# Substitutions in a minibinder against an elongation factor G-binding zinc-finger protein

The target was the elongation factor G-binding protein C-terminal treble-clef zinc-finger domain-containing protein from Actinomycetes.

Target sequence: MLPATEAELRASFINCSKGEAARLGIPLELRGDIGGLGGRYSRSVPWADLDFIGWTDPAAAGRGYLVVPDGDDLVGIALRYSRSGASGLSRAQMCSVCSTTHTGTGVALMTALRAGDAGKRGNTVGRYLCTDFGCSLYARRRKVPPMGRAYREDFDVDGRVEQVRTSMAAFVERVRGHRSG

Starting binder: QKYLSAEEREELEHIMDTLKRLKEMGDKKMFILFLKQNFPNVSDKQIEQLYDNLDPYGKDFIEYLYSLRLQ

Co-folded model of the target and the binder:
Amino acid sequence: MLPATEAELRASFINCSKGEAARLGIPLELRGDIGGLGGRYSRSVPWADLDFIGWTDPAAAGRGYLVVPDGDDLVGIALRYSRSGASGLSRAQMCSVCSTTHTGTGVALMTALRAGDAGKRGNTVGRYLCTDFGCSLYARRRKVPPMGRAYREDFDVDGRVEQVRTSMAAFVERVRGHRSG
Amino acid sequence: QKYLSAEEREELEHIMDTLKRLKEMGDKKMFILFLKQNFPNVSDKQIEQLYDNLDPYGKDFIEYLYSLRLQ
Repeated sequence: MLPATEAELRASFINCSKGEAARLGIPLELRGDIGGLGGRYSRSVPWADLDFIGWTDPAAAGRGYLVVPDGDDLVGIALRYSRSGASGLSRAQMCSVCSTTHTGTGVALMTALRAGDAGKRGNTVGRYLCTDFGCSLYARRRKVPPMGRAYREDFDVDGRVEQVRTSMAAFVERVRGHRSG
Repeated sequence: QKYLSAEEREELEHIMDTLKRLKEMGDKKMFILFLKQNFPNVSDKQIEQLYDNLDPYGKDFIEYLYSLRLQ
């Protein structure tokens, strides 16, 4: 995806109020890069390798965010998830977006209010997602998951990247939902 | 089937999608791990049937998983 500013990210959200989008927390390491500091504080976001950008709110437990390119626009989605990992620490789970396998809290069911009236009535959609939001990096083998050894042989980078893009587009459309269920 | 909550159905659908993808990727070790993890009473014979013989999109595969889940 193209580099985005903090203002562009905050303006993109479709499933929360403008006030919520203005107040959501962004980690300092991301603010340096997305704030247009030119990679000066480069824990730099690898924008060229991302099909979406995601982060957890450093000030609000169980809150996360993702922003997905949609043509020339951005679509922001606010997420909720459980941070409890103790009871599931040894369990393997697969991300439904990138098919990366993690243990413990590495995958969570993330839920989003649907946009518009459906969300005001409490309707949600969910995805099992990498809690580090690293799907695009796993798909490109830029990051190695703890259990990723199973994907070394015959790993199809192009197919996995397409899966991430298709899965994120489908999730965006579930959140948009033109008809209540 | 009709005795599962909406949340339980979503979890089962995720498990089925995971097993399907593991079979498509040819990752039998992870397929067995996920199956035993989510269905601890599954036998080795049932594992072989699920991995080698049944279509993950077929009725029999789905019915097997539903029956194991309701135990």

All structures and outcomes below were computed, and none has been verified by experiment.

## The target strand around Ala92 and Met94

Round 1 tested H14W+F34M+Q37Y, and predicted affinity fell sharply. In the starting binder, His14 on helix 1 hydrogen-bonded to the backbone of target Met94 and lay against Tyr128. On helix 2, Phe34 touched target Ala92, while Gln37 touched Arg91 and bonded to the Ala92 backbone. The variant could not be placed reliably. Larger aromatics may have disrupted these bonds, but no substitution was isolated.

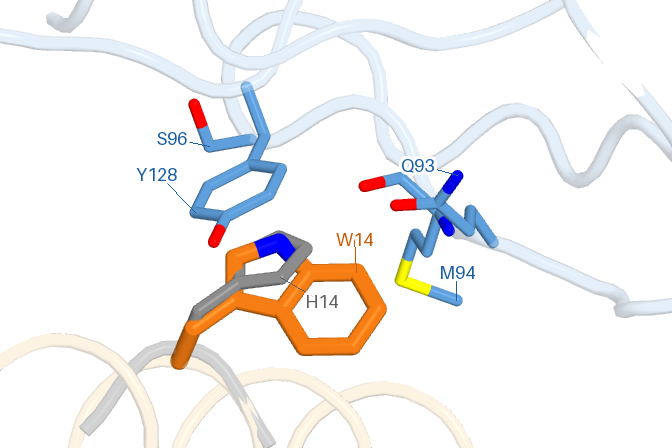
H14W, with the variant laid onto the earlier pose near target Met94 and Tyr128; close-ups show the old side chain in gray, the new in orange and target residues in blue. Only one of the repeated predictions is pictured each time, with dashes for its possible hydrogen bonds; the discussion ignores those that don't recur across predictions.

In round 2, R21Q+D27E+F34L had a strongly negative predicted effect. Binder Arg21, on helix 1, had rested on target Met94 and hydrogen-bonded to Ser99, whereas Asp27, in the following loop, had no persistent contact. No dependable pose emerged, leaving the contribution of each change unresolved.

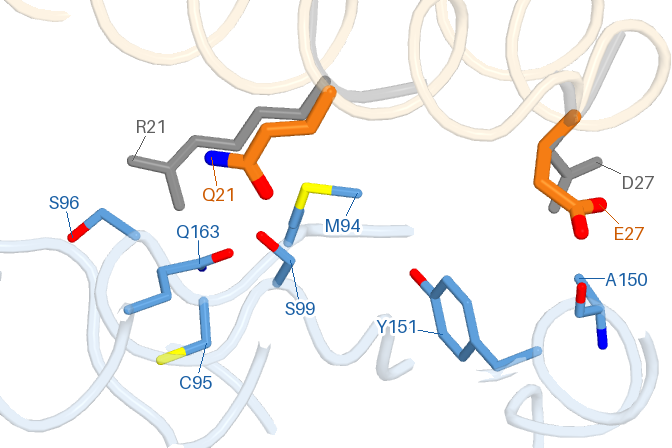
R21Q and D27E, laid onto the earlier pose near target Met94, Ser99 and Tyr151.

With R21I alone in round 3, predicted binding was much weaker, again without a credible pose. Arginine offers a long aliphatic stem for packing on target Met94 and a polar tip for Ser99. Isoleucine is short, branched and unable to form that hydrogen bond, so hydrophobicity alone apparently did not suffice.

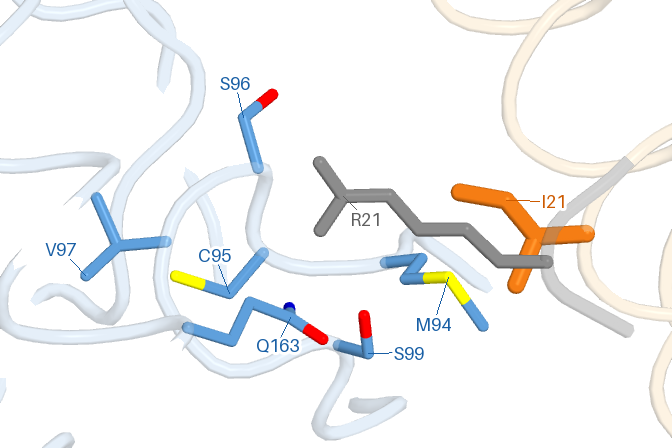
R21I beside target Met94, Ser99 and Gln163.

Round 4 tried F34M by itself, and predicted affinity rose. Binder Met34 kept phenylalanine's contact with target Ala92 and added Gln93, perhaps because a flexible chain followed the strand more closely than a rigid ring. This variant became the incumbent, the best design so far. The result also pointed to H14W, Q37Y or the combination as the source of the loss in round 1.

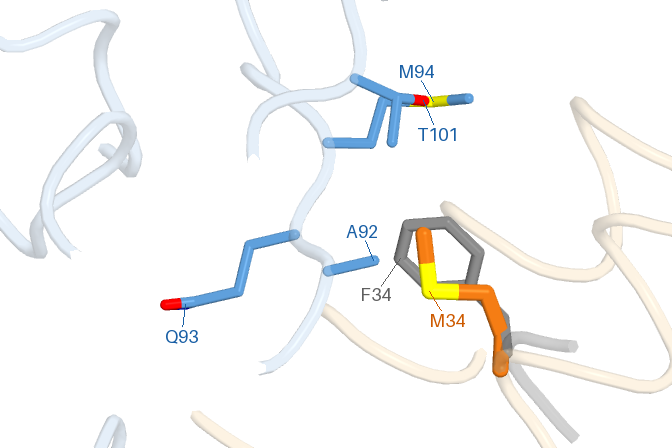
F34M beside target Ala92, Gln93 and Thr101.

R21A, in round 5, lowered predicted affinity steeply and left the binder's position uncertain. Alanine has neither the reach to cover target Met94 as arginine did nor a donor for Ser99.

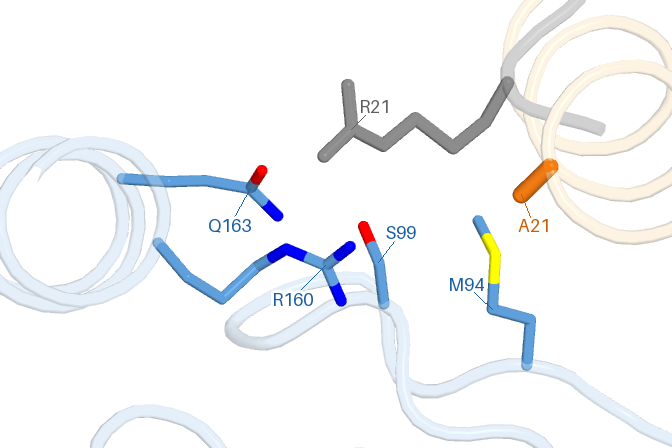
R21A near target Met94, Ser99 and Arg160.

For E10D+E11V+H14I in round 6, the predicted effect was strongly negative. Along helix 1 of the incumbent, Glu10 touched target Leu109, Glu11 grazed Tyr128, and His14 bonded to the Met94 backbone. The variant had no trustworthy pose. Losing the histidine's bond was one plausible cause, and all of the incoming residues are also poorer helix formers than glutamate.

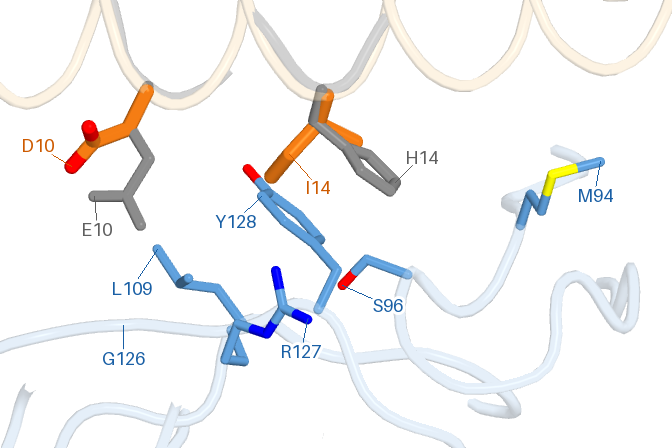
H14I and E10D, laid onto the earlier pose near target Met94, Leu109 and Tyr128.

Round 7 introduced R21W, which made predicted binding far weaker and yielded no reliable complex. Tryptophan is large and can donate a hydrogen bond, but its rigid ring probably could not span target Met94 and Ser99. With small, branched and aromatic replacements all unfavorable, the site appeared to need arginine's combination of length, flexibility and a polar end.

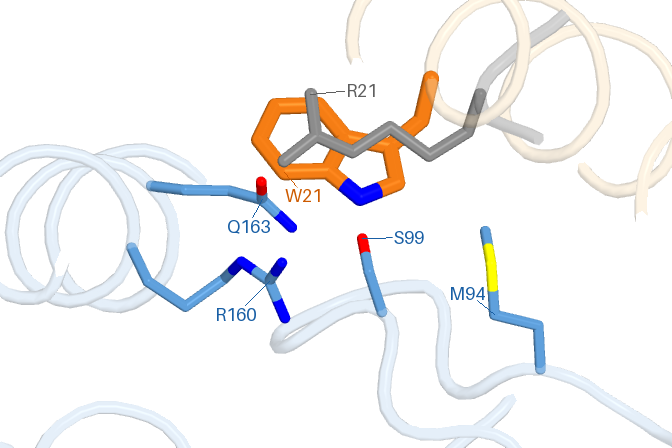
R21W near target Met94, Ser99 and Arg160.

In round 8, Q37E raised predicted affinity and was carried forward alongside F34M. Binder Glu37 still touched target Ala92 and gained Thr103, but gave up glutamine's Arg91 contact and backbone hydrogen bond. The whole binder shifted: its Glu8 reached target Ser87 and Leu89, its Glu10 exchanged Leu109 for a hydrogen bond to Tyr128, and its Met34 left Gln93. The gain may therefore have come from reseating helix 1, since the new carboxylate showed no salt bridge.

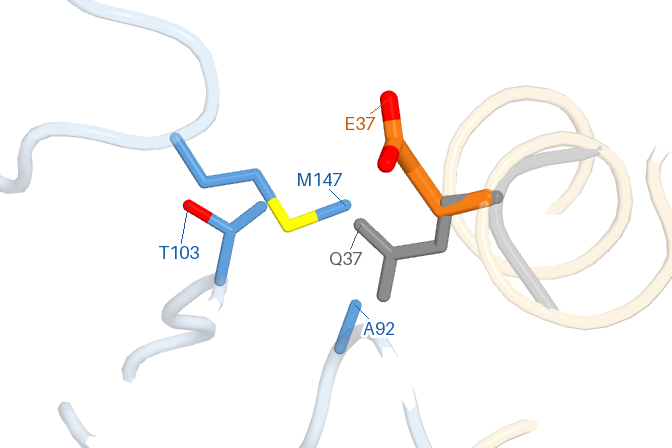
Q37E near target Ala92, Thr103 and Met147, with the old binder laid onto the new pose.

## The Ala86–Ser90 loop and Tyr128

Predicted affinity dropped heavily with E7L+E11T+D27N in round 9. In the shifted incumbent, binder Glu11 hydrogen-bonded to the backbone of target Ala86, Ser87, Leu89 and Ser90, and to the serine side chains. Of these bonds, the shorter Thr11 kept only that to the Ser87 side chain. Binder Asn27 lost aspartate's salt bridge to target Arg152, and the Gly26 backbone bond to that arginine also disappeared. Leu7 added Ser87 to glutamate's Ala86 contact, but this modest packing presumably could not offset the polar losses, whose separate costs remained unknown.

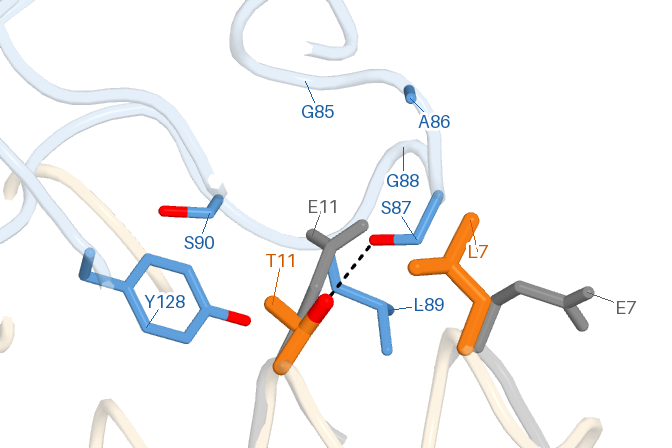
E11T and E7L against target Ala86, Ser87, Leu89 and Ser90.

E10Q left predicted binding essentially unchanged in round 10 and was not retained. Binder Glu10 had hydrogen-bonded to and packed against target Tyr128, while Gln10 only brushed Tyr128 and Leu109. That bond thus seemed to contribute little.

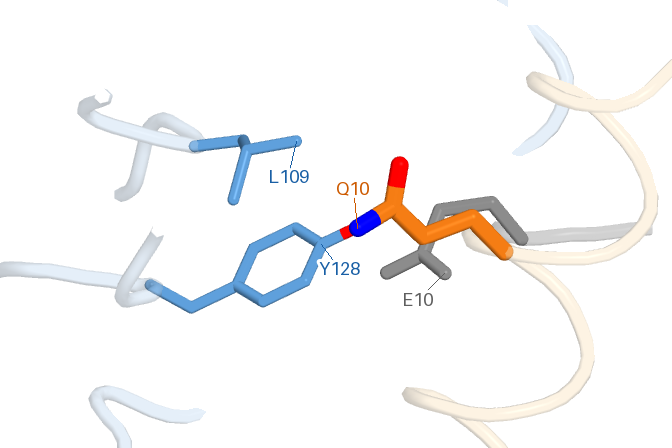
E10Q beside target Leu109 and Tyr128.

Round 11 tested I15V on helix 1, and predicted binding was weaker. Both side chains made only marginal contact with target Ser90, so the local contacts did not explain the result. Elsewhere, binder Glu8 lost target Ser87 and binder Leu33 lost Met147, suggesting that the smaller residue altered how the helices sat.

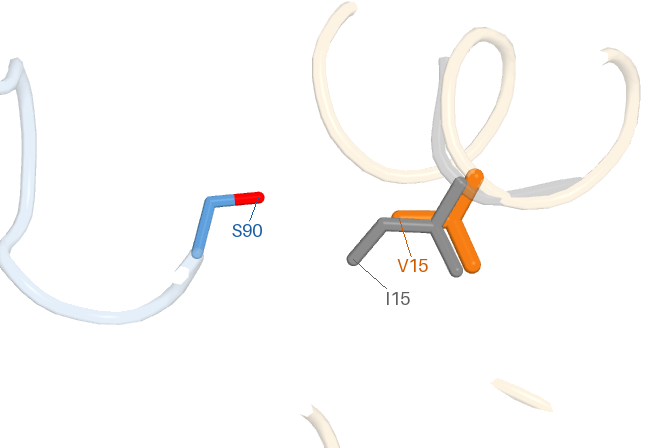
I15V near target Ser90.

## Met147, Arg152 and the edges of the interface

In round 12, E7K+D27I+M34A had a large negative predicted effect, with no convincing pose. The substitutions reversed the charge of binder Glu7 beside target Ala86, removed the carboxylate that paired with Arg152, and truncated Met34, which by then covered Ala92, Thr101 and Met147. Any of these could have contributed.

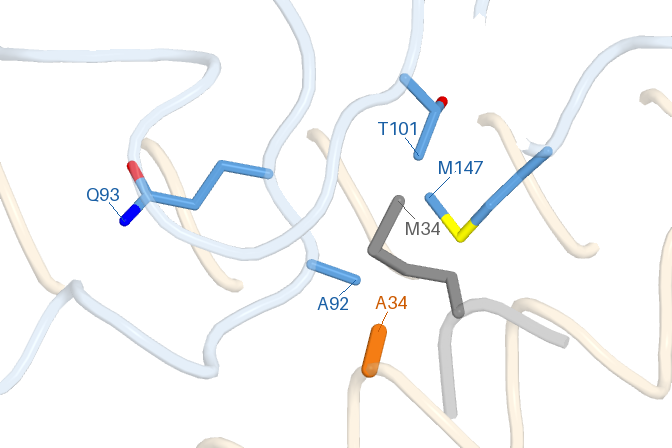
M34A near target Ala92, Thr101 and Met147.

M25I, at the end of helix 1, made no appreciable difference to predicted affinity in round 13, and the incumbent stood. Methionine and isoleucine alike only skimmed target Ser99, Arg152 and Arg160, consistent with a tolerant peripheral site. Binder Leu33 again lost target Met147, so that loss alone was unlikely to account for round 11.

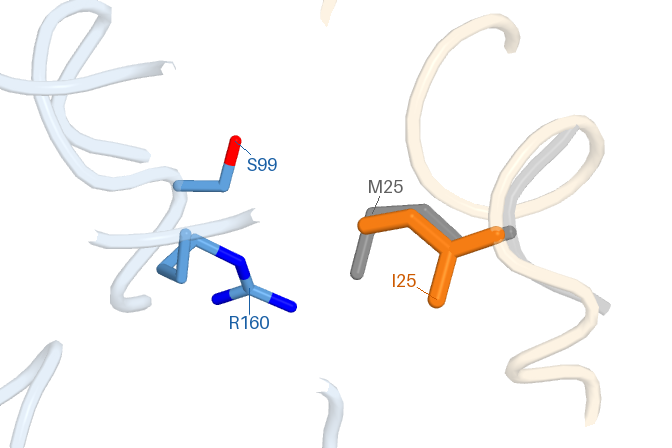
M25I near target Ser99 and Arg160.

Round 14 brought E10W and a large fall in predicted affinity. Binder Trp10 scarcely touched target Tyr128, where glutamate had bonded, and the pose moved. Binder Glu8 lost target Ser87 and Leu89, and Glu11 lost its bond to the Ser87 backbone, although Met34 regained Gln93. Because glutamine had given up the Tyr128 bond without penalty, the likelier cause was the bulky ring displacing helix 1.

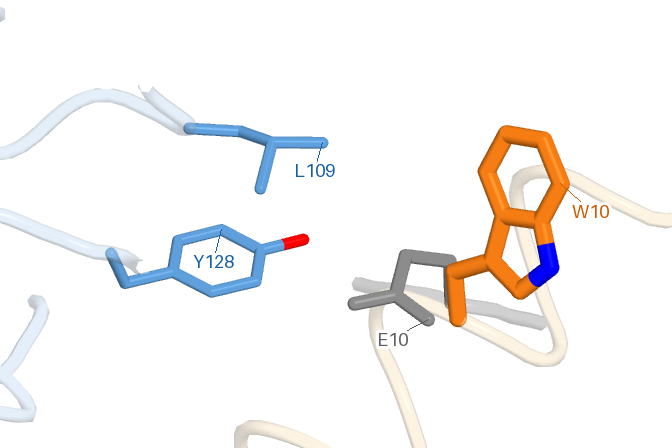
E10W beside target Leu109 and Tyr128.

Predicted binding was much weaker with G26A+L33I+E37K in round 15, and the complex could not be modelled with confidence. In the incumbent, the Gly26 backbone bonded to target Arg152, Leu33 touched Met147, and Glu37 lay on Ala92 and Thr103. Alanine may have strained the binder's loop, or lysine may have been repelled by target Arg91, but these effects were not separated from that of Ile33.

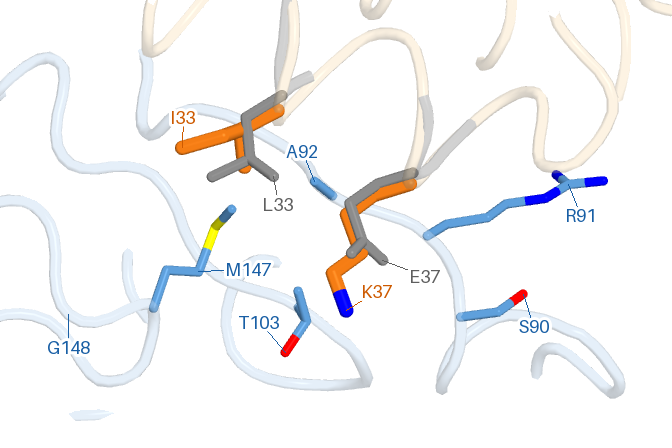
E37K and L33I near target Arg91, Ala92, Thr103 and Met147.

## Leu89 and the adjoining strand

R69A, on helix 4, cut predicted affinity sharply in round 16. Binder Arg69 had packed on target Leu89 and hydrogen-bonded to its backbone, whereas alanine hardly reached it. Binder Leu12 also lost Leu89, and Glu11 lost its bond to the Ser90 side chain. New packing by binder Ile15 on Ser90 and Met34 on Gln93 did not compensate. Arg69 sat near the like-charged target Arg91, but its hold on the loop apparently outweighed any repulsion.

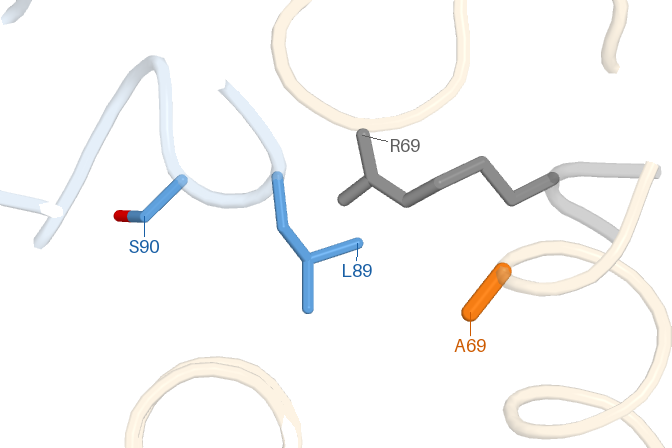
R69A beside target Leu89 and Ser90.

In round 17, E10Q+T18S+M34F had a positive predicted effect and replaced the incumbent. Binder Gln10 again gave up the Tyr128 bond, and Ser18 kept threonine's contact with target Met94. The restored Phe34 lay on target Ala92, Gln93 and Thr101, trading methionine's Met147 contact for Gln93. Binder Met25 gained target Ser99, while Leu33 lost Met147. E10Q alone had been neutral, which suggested a role for the other changes or the combination, but neither T18S nor M34F was isolated. The preference at position 34 may have depended on the pose adopted after Q37E.

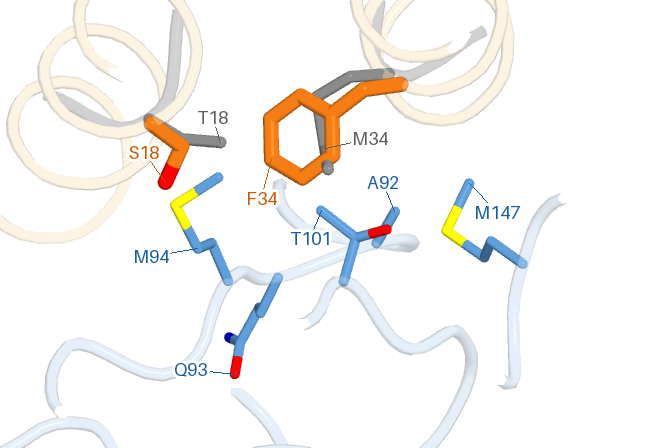
M34F and T18S near target Ala92, Gln93, Met94 and Thr101.

## What the predictions favored

The round 17 design was the best overall, with a confidently modelled interface and much stronger predicted binding than the starting binder. It differed from the start by E10Q+T18S+Q37E.

Final binder: QKYLSAEERQELEHIMDSLKRLKEMGDKKMFILFLKENFPNVSDKQIEQLYDNLDPYGKDFIEYLYSLRLQ

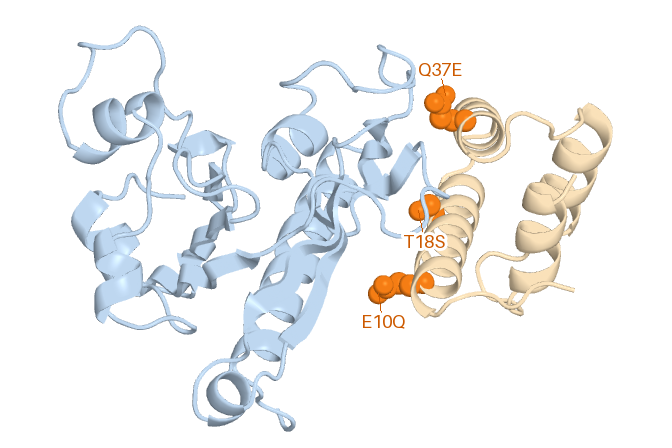
The whole final complex, with the target in pale blue, the binder in pale orange and side chains that differ from the start as orange spheres.

The predictions favored long polar side chains that both packed and hydrogen-bonded. The clearest cases were binder Arg21, against target Met94 and Ser99, and binder Arg69, against Leu89. Both were preferred despite nearby target arginines. Binder Glu11 bonded to the target's Ala86–Ser90 loop, His14 to the Met94 backbone, and the Gly26–Asp27 turn met Arg152. These appeared worth preserving, although they were changed only in combinations.

Over the target's Ala92 and Thr101, the predictions supported a sizeable hydrophobic residue at binder position 34, either methionine or phenylalanine depending on context, with glutamate preferred to glutamine at 37. Binder Ser18 and Leu22 completed the cover of target Met94. Position 10 accepted glutamate or glutamine, and position 25 methionine or isoleucine. The changes to avoid, by these predictions, were replacing Arg21, truncating Arg69, shrinking Ile15 and placing a bulky ring at position 10.